The binder covers a largely helical surface of a bacterial DNA-binding helix-turn-helix (HTH) domain-containing protein, where arginines and lysines lie among aromatic and other nonpolar side chains.

Target sequence: MVRELRGVIRAMARSSDRPREERRPSLREIAGRAAAEAERQAIRLALQATRGNKSEAARLLRVDYKTLHVKIKQFGISAEQFRQS

Starting antibody Fv: VH: QVQLVQSGAEVKKPGASVKVSCKASGYTLTDFAINWVRQAPRQGLEWMGMINPETGDTRYAQKFKDRVTMTRDTSTSTVYMELSSLRSEDTAVYYCARYYYDSVNGDAYAYWGQGTLVTVSS VL: DIVMTQTPLSLSVTPGQPASISCRSSESSDNIDNPFFVYWYLHKPGQPPQLLIYLESNRASGVPDRFSGSGSGTDFTLKISRVEAEDVGVYYCMQDSQDPNTFGGGTKVEIK

Co-folded model of the target and the binder:
């Protein structure tokens, strides 16, 4: 959590120091990045706990299976890696 | 405002290699996976593999496993796909793509690069 | 690898008439815990592919409601209730239930 905020603050500071041609992140983009990082970490932990079982991971995360499936693909997470551990 | 901008067209001889770049803007590269898809003339779409830019982890279709390498440079927000030992059958348009999914609103969208034509001819 | 077989290969449609495109998978993963997922793309000349349908029946953002997807087992269908001139292009189904993701061979839709 604190790490995520520090990363966002650094990105904001760099944006203010750069040439005008580069776009600074909006508040919506900042929040979206924080949410993506949190979701990615939660999904990895759930897959670790369930040894790659996506149905059980969806239950732990309290999301439907379809939602978990597309998030796993979106983030490039391999459920197979957790089955072999 | 998410954009994926690819490098320009290339002409190669059989046996050479090609390295296609895909520069991401409007989001943080490391937050989402990048997929590579190609289409040969008069052929369908073909998935080649993906890279997780956060970890550098890759997954390749078996057909390409021995000839493809996907890498990233987070400092330039760019991913790369390199295909070696080129054959005439590798003549295709190569695309990078990123998925977006918003489960709250049920929205989904795919962001694609503009495509890079690679022509392999003797 | 899962083979996705599309029919027909091409389709000539009078504007305002319906169209139906079929996609069949070589394998099924229709168990309760790992549903089979099919996506539909439209590829227009000179443009990148456009996502139309994800997770077999959900329309992607900005896709008109004349597009609908359905399917069960190994058989999946994309329907266009009233074909318009802007719908011309090549339609592809794709599965992402197993690596590698695989596309169907495509269905070219034209206006007559």
């Amino acid at each position: 959590m604190v790490r995520e905020l520090r990363g966002v603050i650094r990105a904001m500071a760099r944006s203010s120091d750069r040439p005008r041609e580069e776009r600074r992140p909006s508040l919506r983009e900042i929040a979206g990045r924080a949410a993506a990082e949190a979701e990615r970490q939660a999904i990895r932990l759930a897959l670790q706990a369930t040894r790659g079982n996506k149905s059980e991971a969806a239950r732990l995360l309290r999301v439907d299976y379809k939602t978990l499936h597309v998030k796993i693909k979106q983030f490039g997470i391999s459920a197979e890696q957790f089955r072999q551990s | 405002q998410v954009q994926l901008v690819q490098s320009g067209a290339e002409v190669k001889k059989p046996g050479a290699s090609v390295k296609v770049s895909c520069k991401a803007s409007g989001y943080t590269l490391t937050d989402f996976a990048i997929n590579w898809v190609r289409q040969a003339p008069r052929q369908g779409l073909e998935w080649m593999g993906m890279i997780n830019p956060e970890t550098g982890d890759t997954r390749y279709a078996q057909k390409f496993k021995d000839r493809v390498t996907m890498t990233r440079d987070t400092s330039t927000s760019t991913v790369y796909m390199e295909l070696s030992s080129l054959r005439s059958e590798d003549t295709a348009v190569y695309y990078c793509a990123r998925y977006y999914y918003d489960s709250v609103n049920g929205d989904a969208y795919a962001y694609w690069g503009q495509g890079t034509l690679v022509t392999v001819s003797s | 690898d899962i083979v996705m077989t599309q029919t027909p290969l091409s389709l000539s449609v009078t504007p305002g008439q319906p169209a139906s495109i079929s996609c069949r998978s070589s394998e099924s993963s229709d168990n309760i815990d790992n549903p089979f997922f099919v996506y539909w793309y439209l590829h227009k000349p000179g443009q990148p592919p456009q996502l139309l349908i994800y997770l077999e029946s959900n329309r992607a953002s900005g896709v008109p409601d004349r597009f609908s997807g359905s399917g069960s087992g190994t058989d999946f269908t994309l329907k266009i209730s009233r074909v318009e001139a802007e719908d011309v292009g090549v339609y592809y189904c794709m599965q992402d239930s197993q690596d590698p993701n695989t596309f169907g061979g495509g269905t070219k839709v034209e206006i007559k």

None of these binders has been made or assayed; structures and outcomes alike are computed. Binder residues are marked VH or VL, unmarked residues are the target's, and numbering runs sequentially along each chain.

## Round 1: VH Y101L, VL N34L

VH Y101 rests on V70, its backbone hydrogen-bonded to K71 and Q74, while VL N34 grazes K54 and Y65. The swaps come out about level with the start in the prediction. VL L34 loses contact, but VH L101 packs against V70 and K71 and keeps the backbone bonds, suggesting that the ring is dispensable.

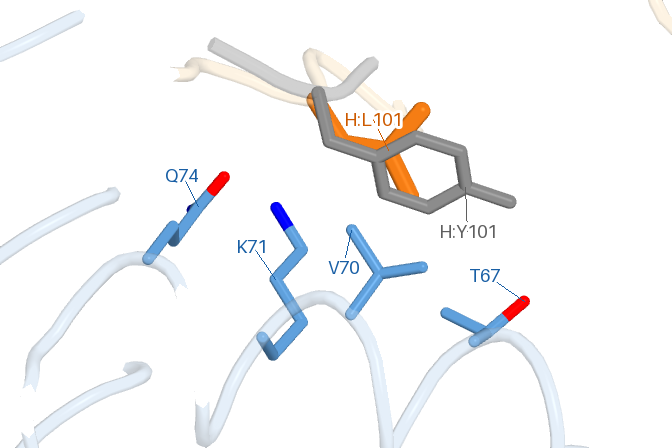
VH Y101L, with the old side chain gray, the new one orange, and target residues V70, K71 and Q74 blue. In every panel, a dashed line is a polar contact in that particular model; a bond that most other predictions lack is treated as absent in the text.

## Round 2: VH A33Y, VH Y99M

VH A33 pairs backbone to backbone with Q74, which VH Y99 brushes. This variant is computed to be strongly unfavorable. No reliable pose emerges; perhaps tyrosine cannot fit where the backbones meet.

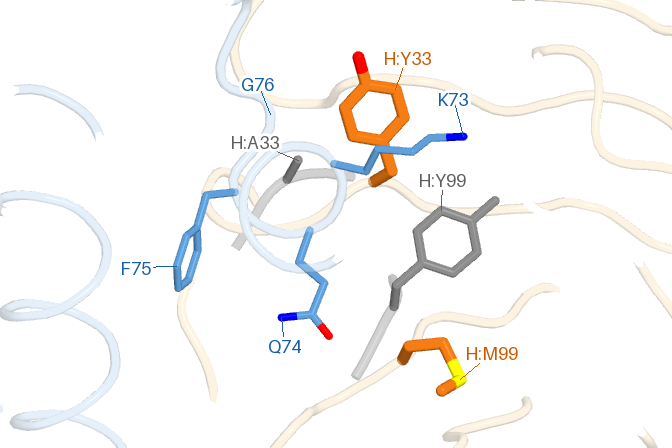
VH A33Y and VH Y99M beside Q74, F75 and G76.

## Round 3: VH F32Y, VH Y99S, VH Y101D

All three original residues contact Q74, with VH F32 also against F75 and VH Y101 against V70. The prediction puts the trio far behind. Without a trustworthy structure, the cost of placing a charge beside nonpolar V70 is only one possible explanation.

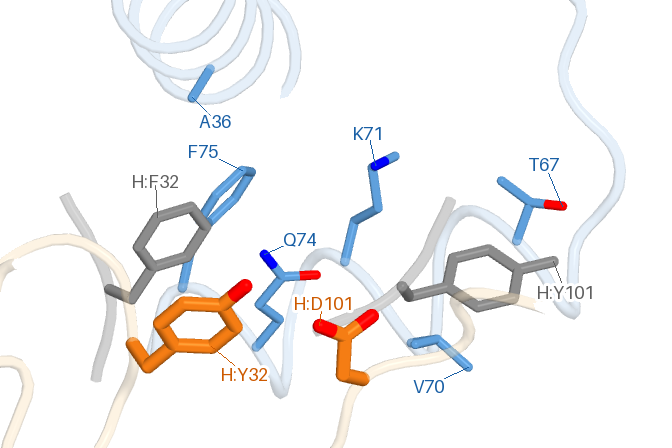
VH Y101D and VH F32Y with V70, Q74 and F75.

## Round 4: VH A33Y, VL N34V, VL D96Q

VH A33 bonds to Q74, VL N34 skims K54 and Y65, and VL D96 leans on K73. The design comes out far behind, with no dependable predicted pose. Two large setbacks now share VH A33Y, which implicates it without isolating it.

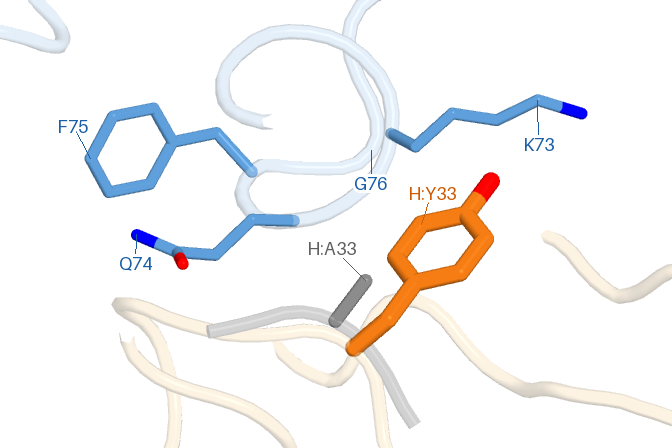
VH A33Y near K73, Q74, F75 and G76.

## Round 5: VH T30G, VL D96Y

VH T30 just reaches R40, and VL D96 lies against K73. The computed result is essentially neutral. VL Y96 spreads over V70, K73 and Q74, while VH G30 makes no lasting contact. The pose shifts, parting VL L55 from K66 and bringing VH D31 near like-charged E37, which may cancel the added packing.

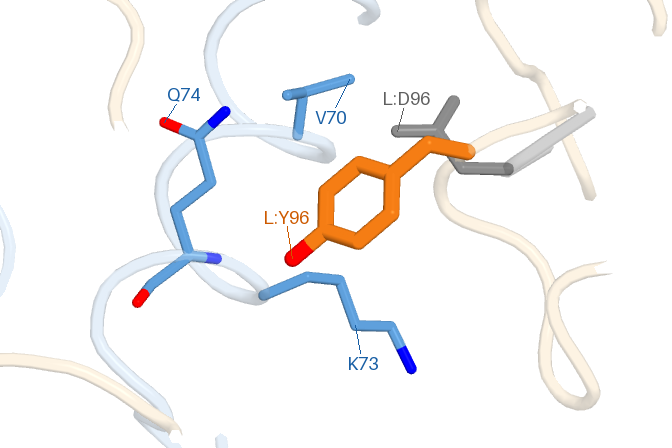
VL D96Y with V70, K73 and Q74, the old binder overlaid on the new pose.

## Round 6: VH Y99H, VH Y101H

Both tyrosines contact Q74, and VH Y101 also meets V70 and K71. The prediction hardly moves. VH H99 still brushes Q74, and VH H101 keeps the backbone bonds while adding packing and a hydrogen bond at K71. Why the extra contacts bring no benefit is unclear.

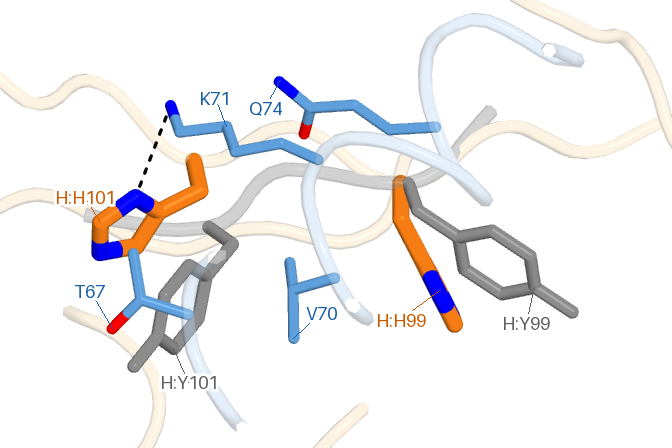
VH Y101H and VH Y99H beside V70, K71 and Q74.

## Round 7: VH F32Y, VH N105T, VL Q98E

VH F32 sits against Q74 and F75; the other two have no stable target contact. The combination comes out ahead in the prediction and replaces the start as the best design so far. VH Y32 keeps that packing, VH T105 and VL E98 stay unengaged, and VH D31 gains contact with A36. No single swap can take the credit.

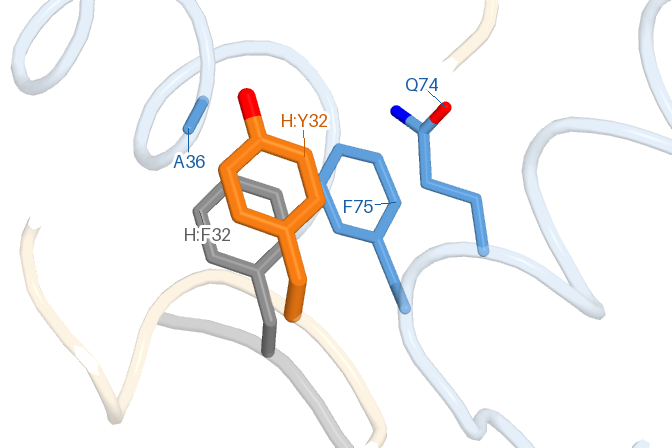
VH F32Y with A36, Q74 and F75.

## Round 8: VH T28Y, VH S103A

In the best design so far, VH T28 lies on R33 and VH S103 hydrogen-bonds to E39. Swapping them makes little computed difference. VH Y28 still packs only against R33, and VH A103 loses the bond, possibly offset by a new one from VH T30 to R33.

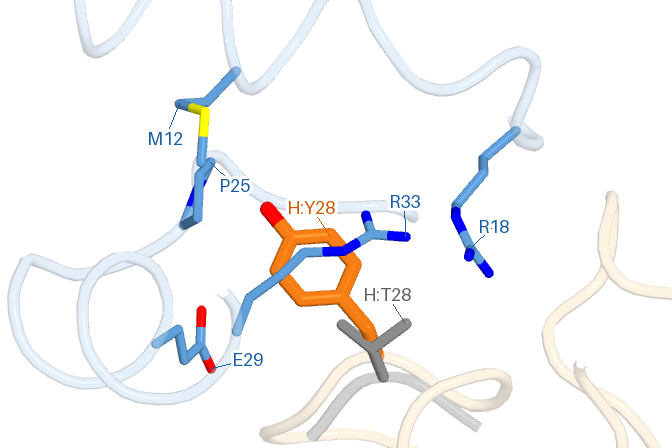
VH T28Y near R18, P25, E29 and R33.

## Round 9: VH D31L, VH Y100H

VH D31 forms salt bridges with R33 and R40 and touches A36; VH Y100 grazes Q74. The pair finishes about even in the prediction. VH H100 remains marginal, while VH L31 packs against A36 and E37, which may compensate for the lost bridges.

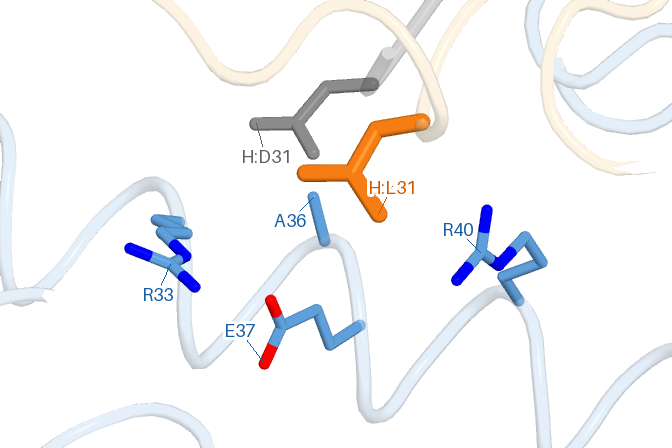
VH D31L among R33, A36, E37 and R40.

## Round 10: VH L29F, VH D57N

VH L29 has no lasting target contact, whereas VH D57 hydrogen-bonds to Q81. These swaps are computed to be unfavorable. Neither new residue engages the target, and VH D31 loses its R33 bridge, A36 packing and backbone bond to R40. The bulkier VH F29 may distort their shared loop.

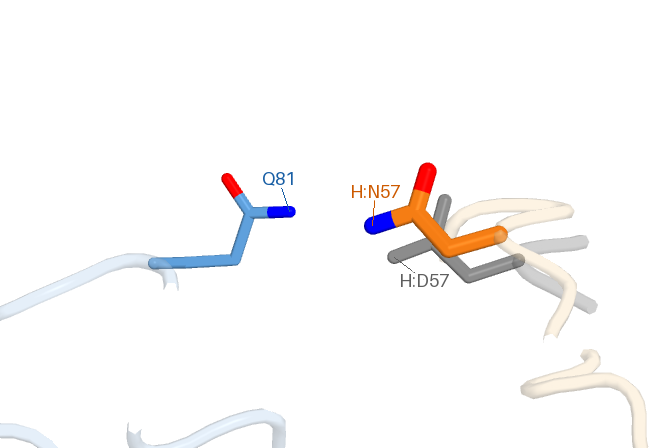
VH D57N beside Q81.

## Round 11: VH L29F, VL D99L

The same VH swap now accompanies replacement of VL D99, a salt-bridge partner of K73. The variant falls behind in the prediction. That bridge disappears, the pose shifts, and VH T28 and VH D31 lose contacts with R33. The repeated disturbance points toward VH L29F, although both rounds also remove an interacting aspartate.

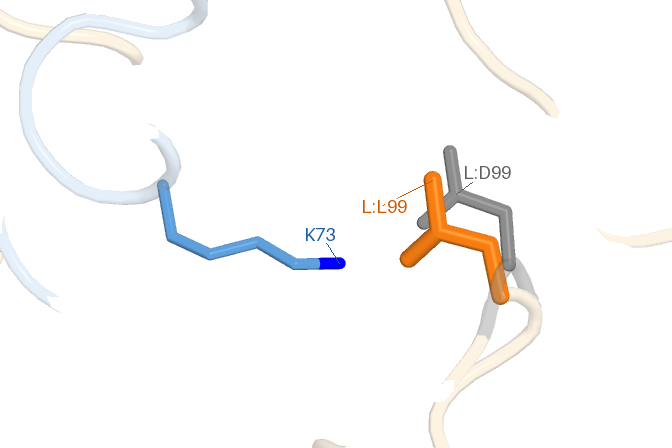
VL D99L beside K73.

## Round 12: VH T28W, VL F37T

VH T28 touches R33, and VL F37 lies across Y65, K66 and H69. The pair is computed to be favorable, and both swaps carry forward. VH W28 spans M12, D17, R18, P25, E29 and R33, while VL T37 retains only K66. The broad tryptophan ring is the likelier contributor, though it is never tried alone.

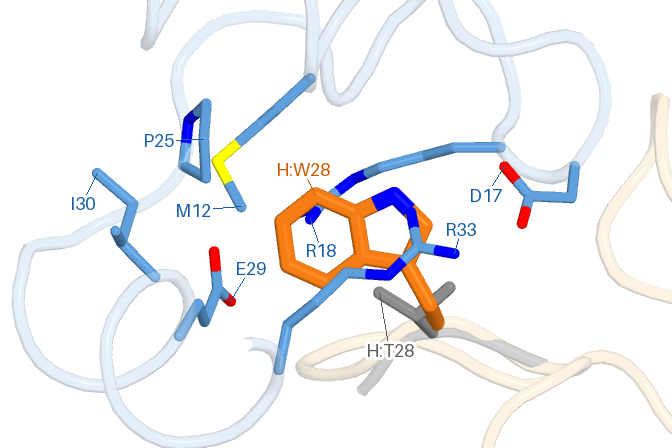
VH T28W with M12, D17, R18, P25, E29 and R33.

## Round 13: VH A108L, VL P100S

Neither original residue contacts the target consistently. The prediction places this variant ahead, making it the best design so far. VH L108 only grazes V70, as VL S100 does K73. However, the VL S97 backbone now bonds to K73, and VL E98 bridges to K54, despite nearing like-charged E80. Removing proline may let this loop settle differently.

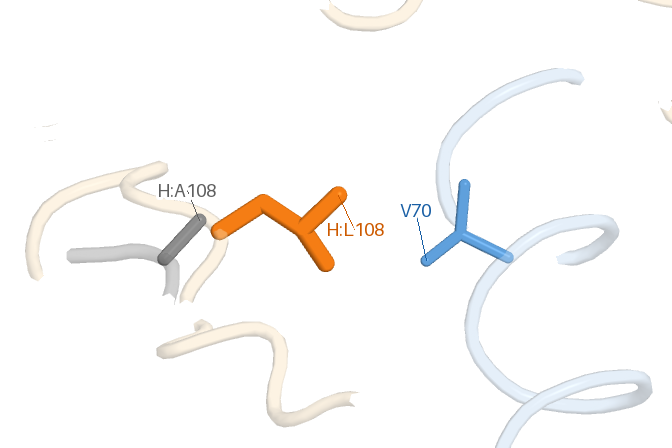
VH A108L near V70.

## Round 14: VH S103P, VL L55F

VH S103 hydrogen-bonds to E39 and K71, and VL L55 covers K66 and V70. The computed outcome is roughly a tie. Proline gives up both bonds and phenylalanine keeps leucine's partners, suggesting that the serine bonds are not essential.

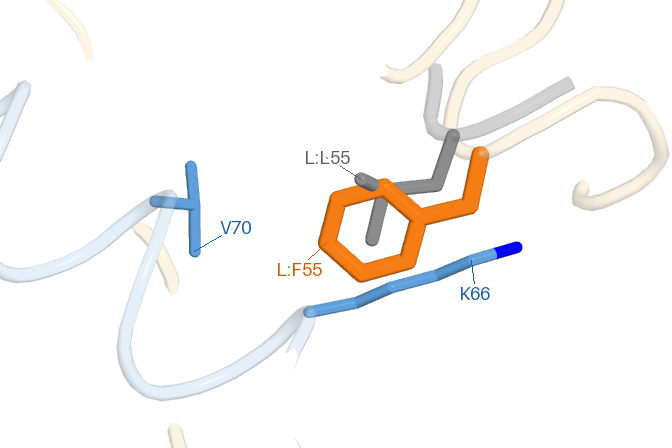
VL L55F with K66 and V70.

## Round 15: VH R59I, VL T37Y

VH R59 has no regular target partner; VL T37 rests on K66. Little changes in the prediction. VH I59 stays unengaged, and VL Y37 reaches Y65, K66 and H69. Loss of the salt bridge from VL E56 to K66 may help offset that packing.

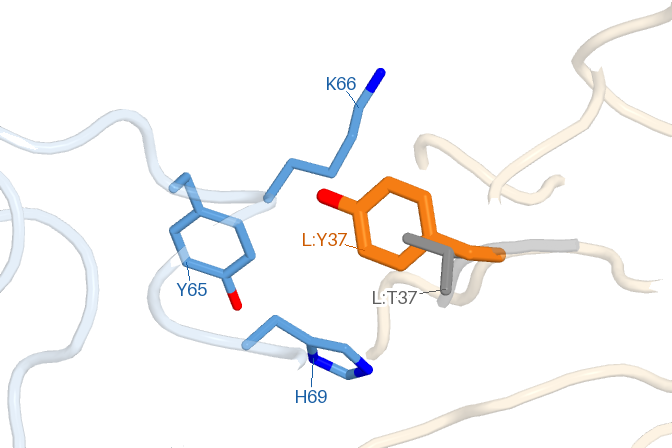
VL T37Y beside Y65, K66 and H69.

## Round 16: VH D57L, VL T37I

VH D57 bonds to Q81, and VL T37 meets K66. Together the swaps are computed to be about neutral. VH L57 merely skims G76, S78 and Q81, while VL I37 adds H69. The Q81 bond thus seems expendable, strengthening the suspicion of VH L29F in round 10.

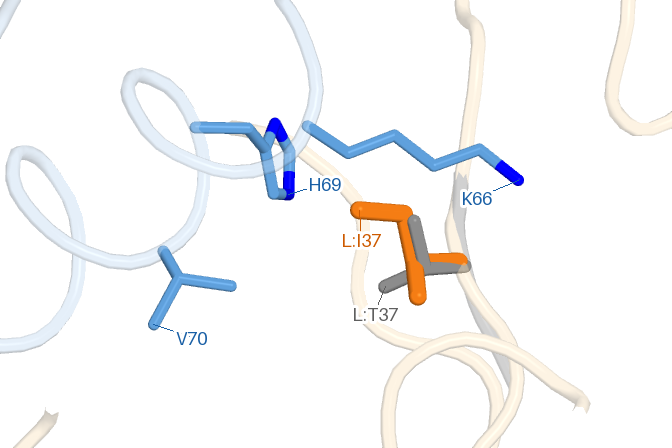
VL T37I with K66, H69 and V70.

## Round 17: VH Y32N, VL S97Y

VH Y32 presses against Q74 and F75, and the VL S97 backbone bonds to K73. This design comes out behind in the prediction. VH N32 scarcely reaches Q74, and VL Y97 only brushes K73. Either the lost aromatic packing or the lost bond could be responsible.

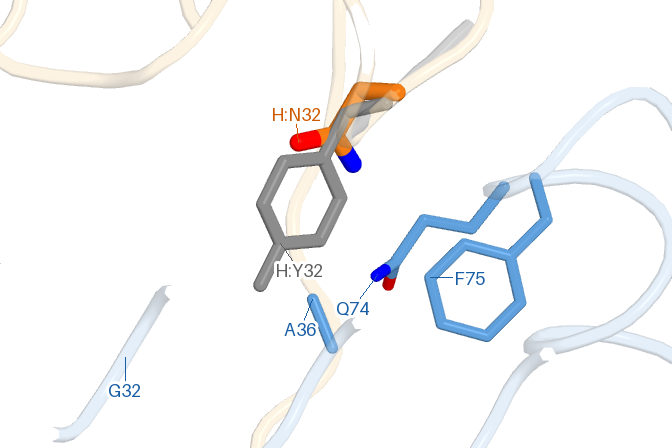
VH Y32N near A36, Q74 and F75.

## The design and its target

The best design overall comes from round 13 and is predicted to be far ahead of the start. It carries T28W, F32Y, N105T and A108L in VH, and F37T, Q98E and P100S in VL.

Final sequence: VH: QVQLVQSGAEVKKPGASVKVSCKASGYWLTDYAINWVRQAPRQGLEWMGMINPETGDTRYAQKFKDRVTMTRDTSTSTVYMELSSLRSEDTAVYYCARYYYDSVTGDLYAYWGQGTLVTVSS VL: DIVMTQTPLSLSVTPGQPASISCRSSESSDNIDNPFTVYWYLHKPGQPPQLLIYLESNRASGVPDRFSGSGSGTDFTLKISRVEAEDVGVYYCMQDSEDSNTFGGGTKVEIK

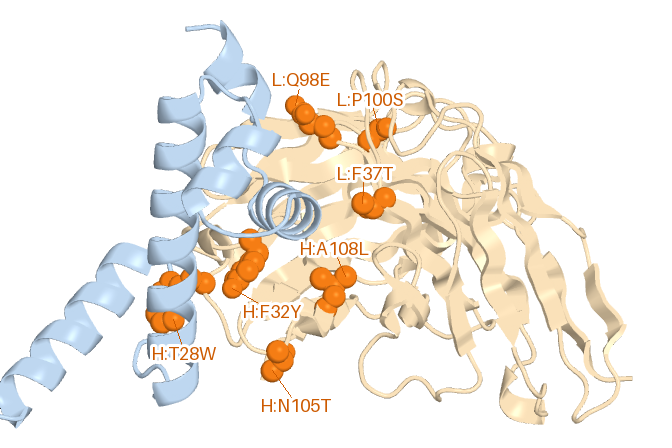
The final complex, with the target pale blue, the binder pale orange, and side chains that differ from the start as orange spheres.

The predictions favor a broad ring at VH 28, where tryptophan covers R18, P25, E29 and R33, and an aromatic residue at VH 32 against Q74 and F75. Backbone bonds to Q74 come from small VH A33 and from VH 101, where tyrosine, leucine or histidine can pack against V70.

Around this center, acidic residues meet basic ones: VH D31 pairs with R33 and R40, VH E54 with R44, VL E56 with K66, VL D96 with K73, and VL E98 with K54 and R83. Some contacts are negotiable, since VH 31 tolerates leucine and VL 37 accepts varied side chains.

The predictions argue against added bulk at VH 29 or VH 33, aspartate at VH 101, and giving up the VH 32 ring or the polar contacts with K73. Each of these cautions is an inference from swaps made in combination.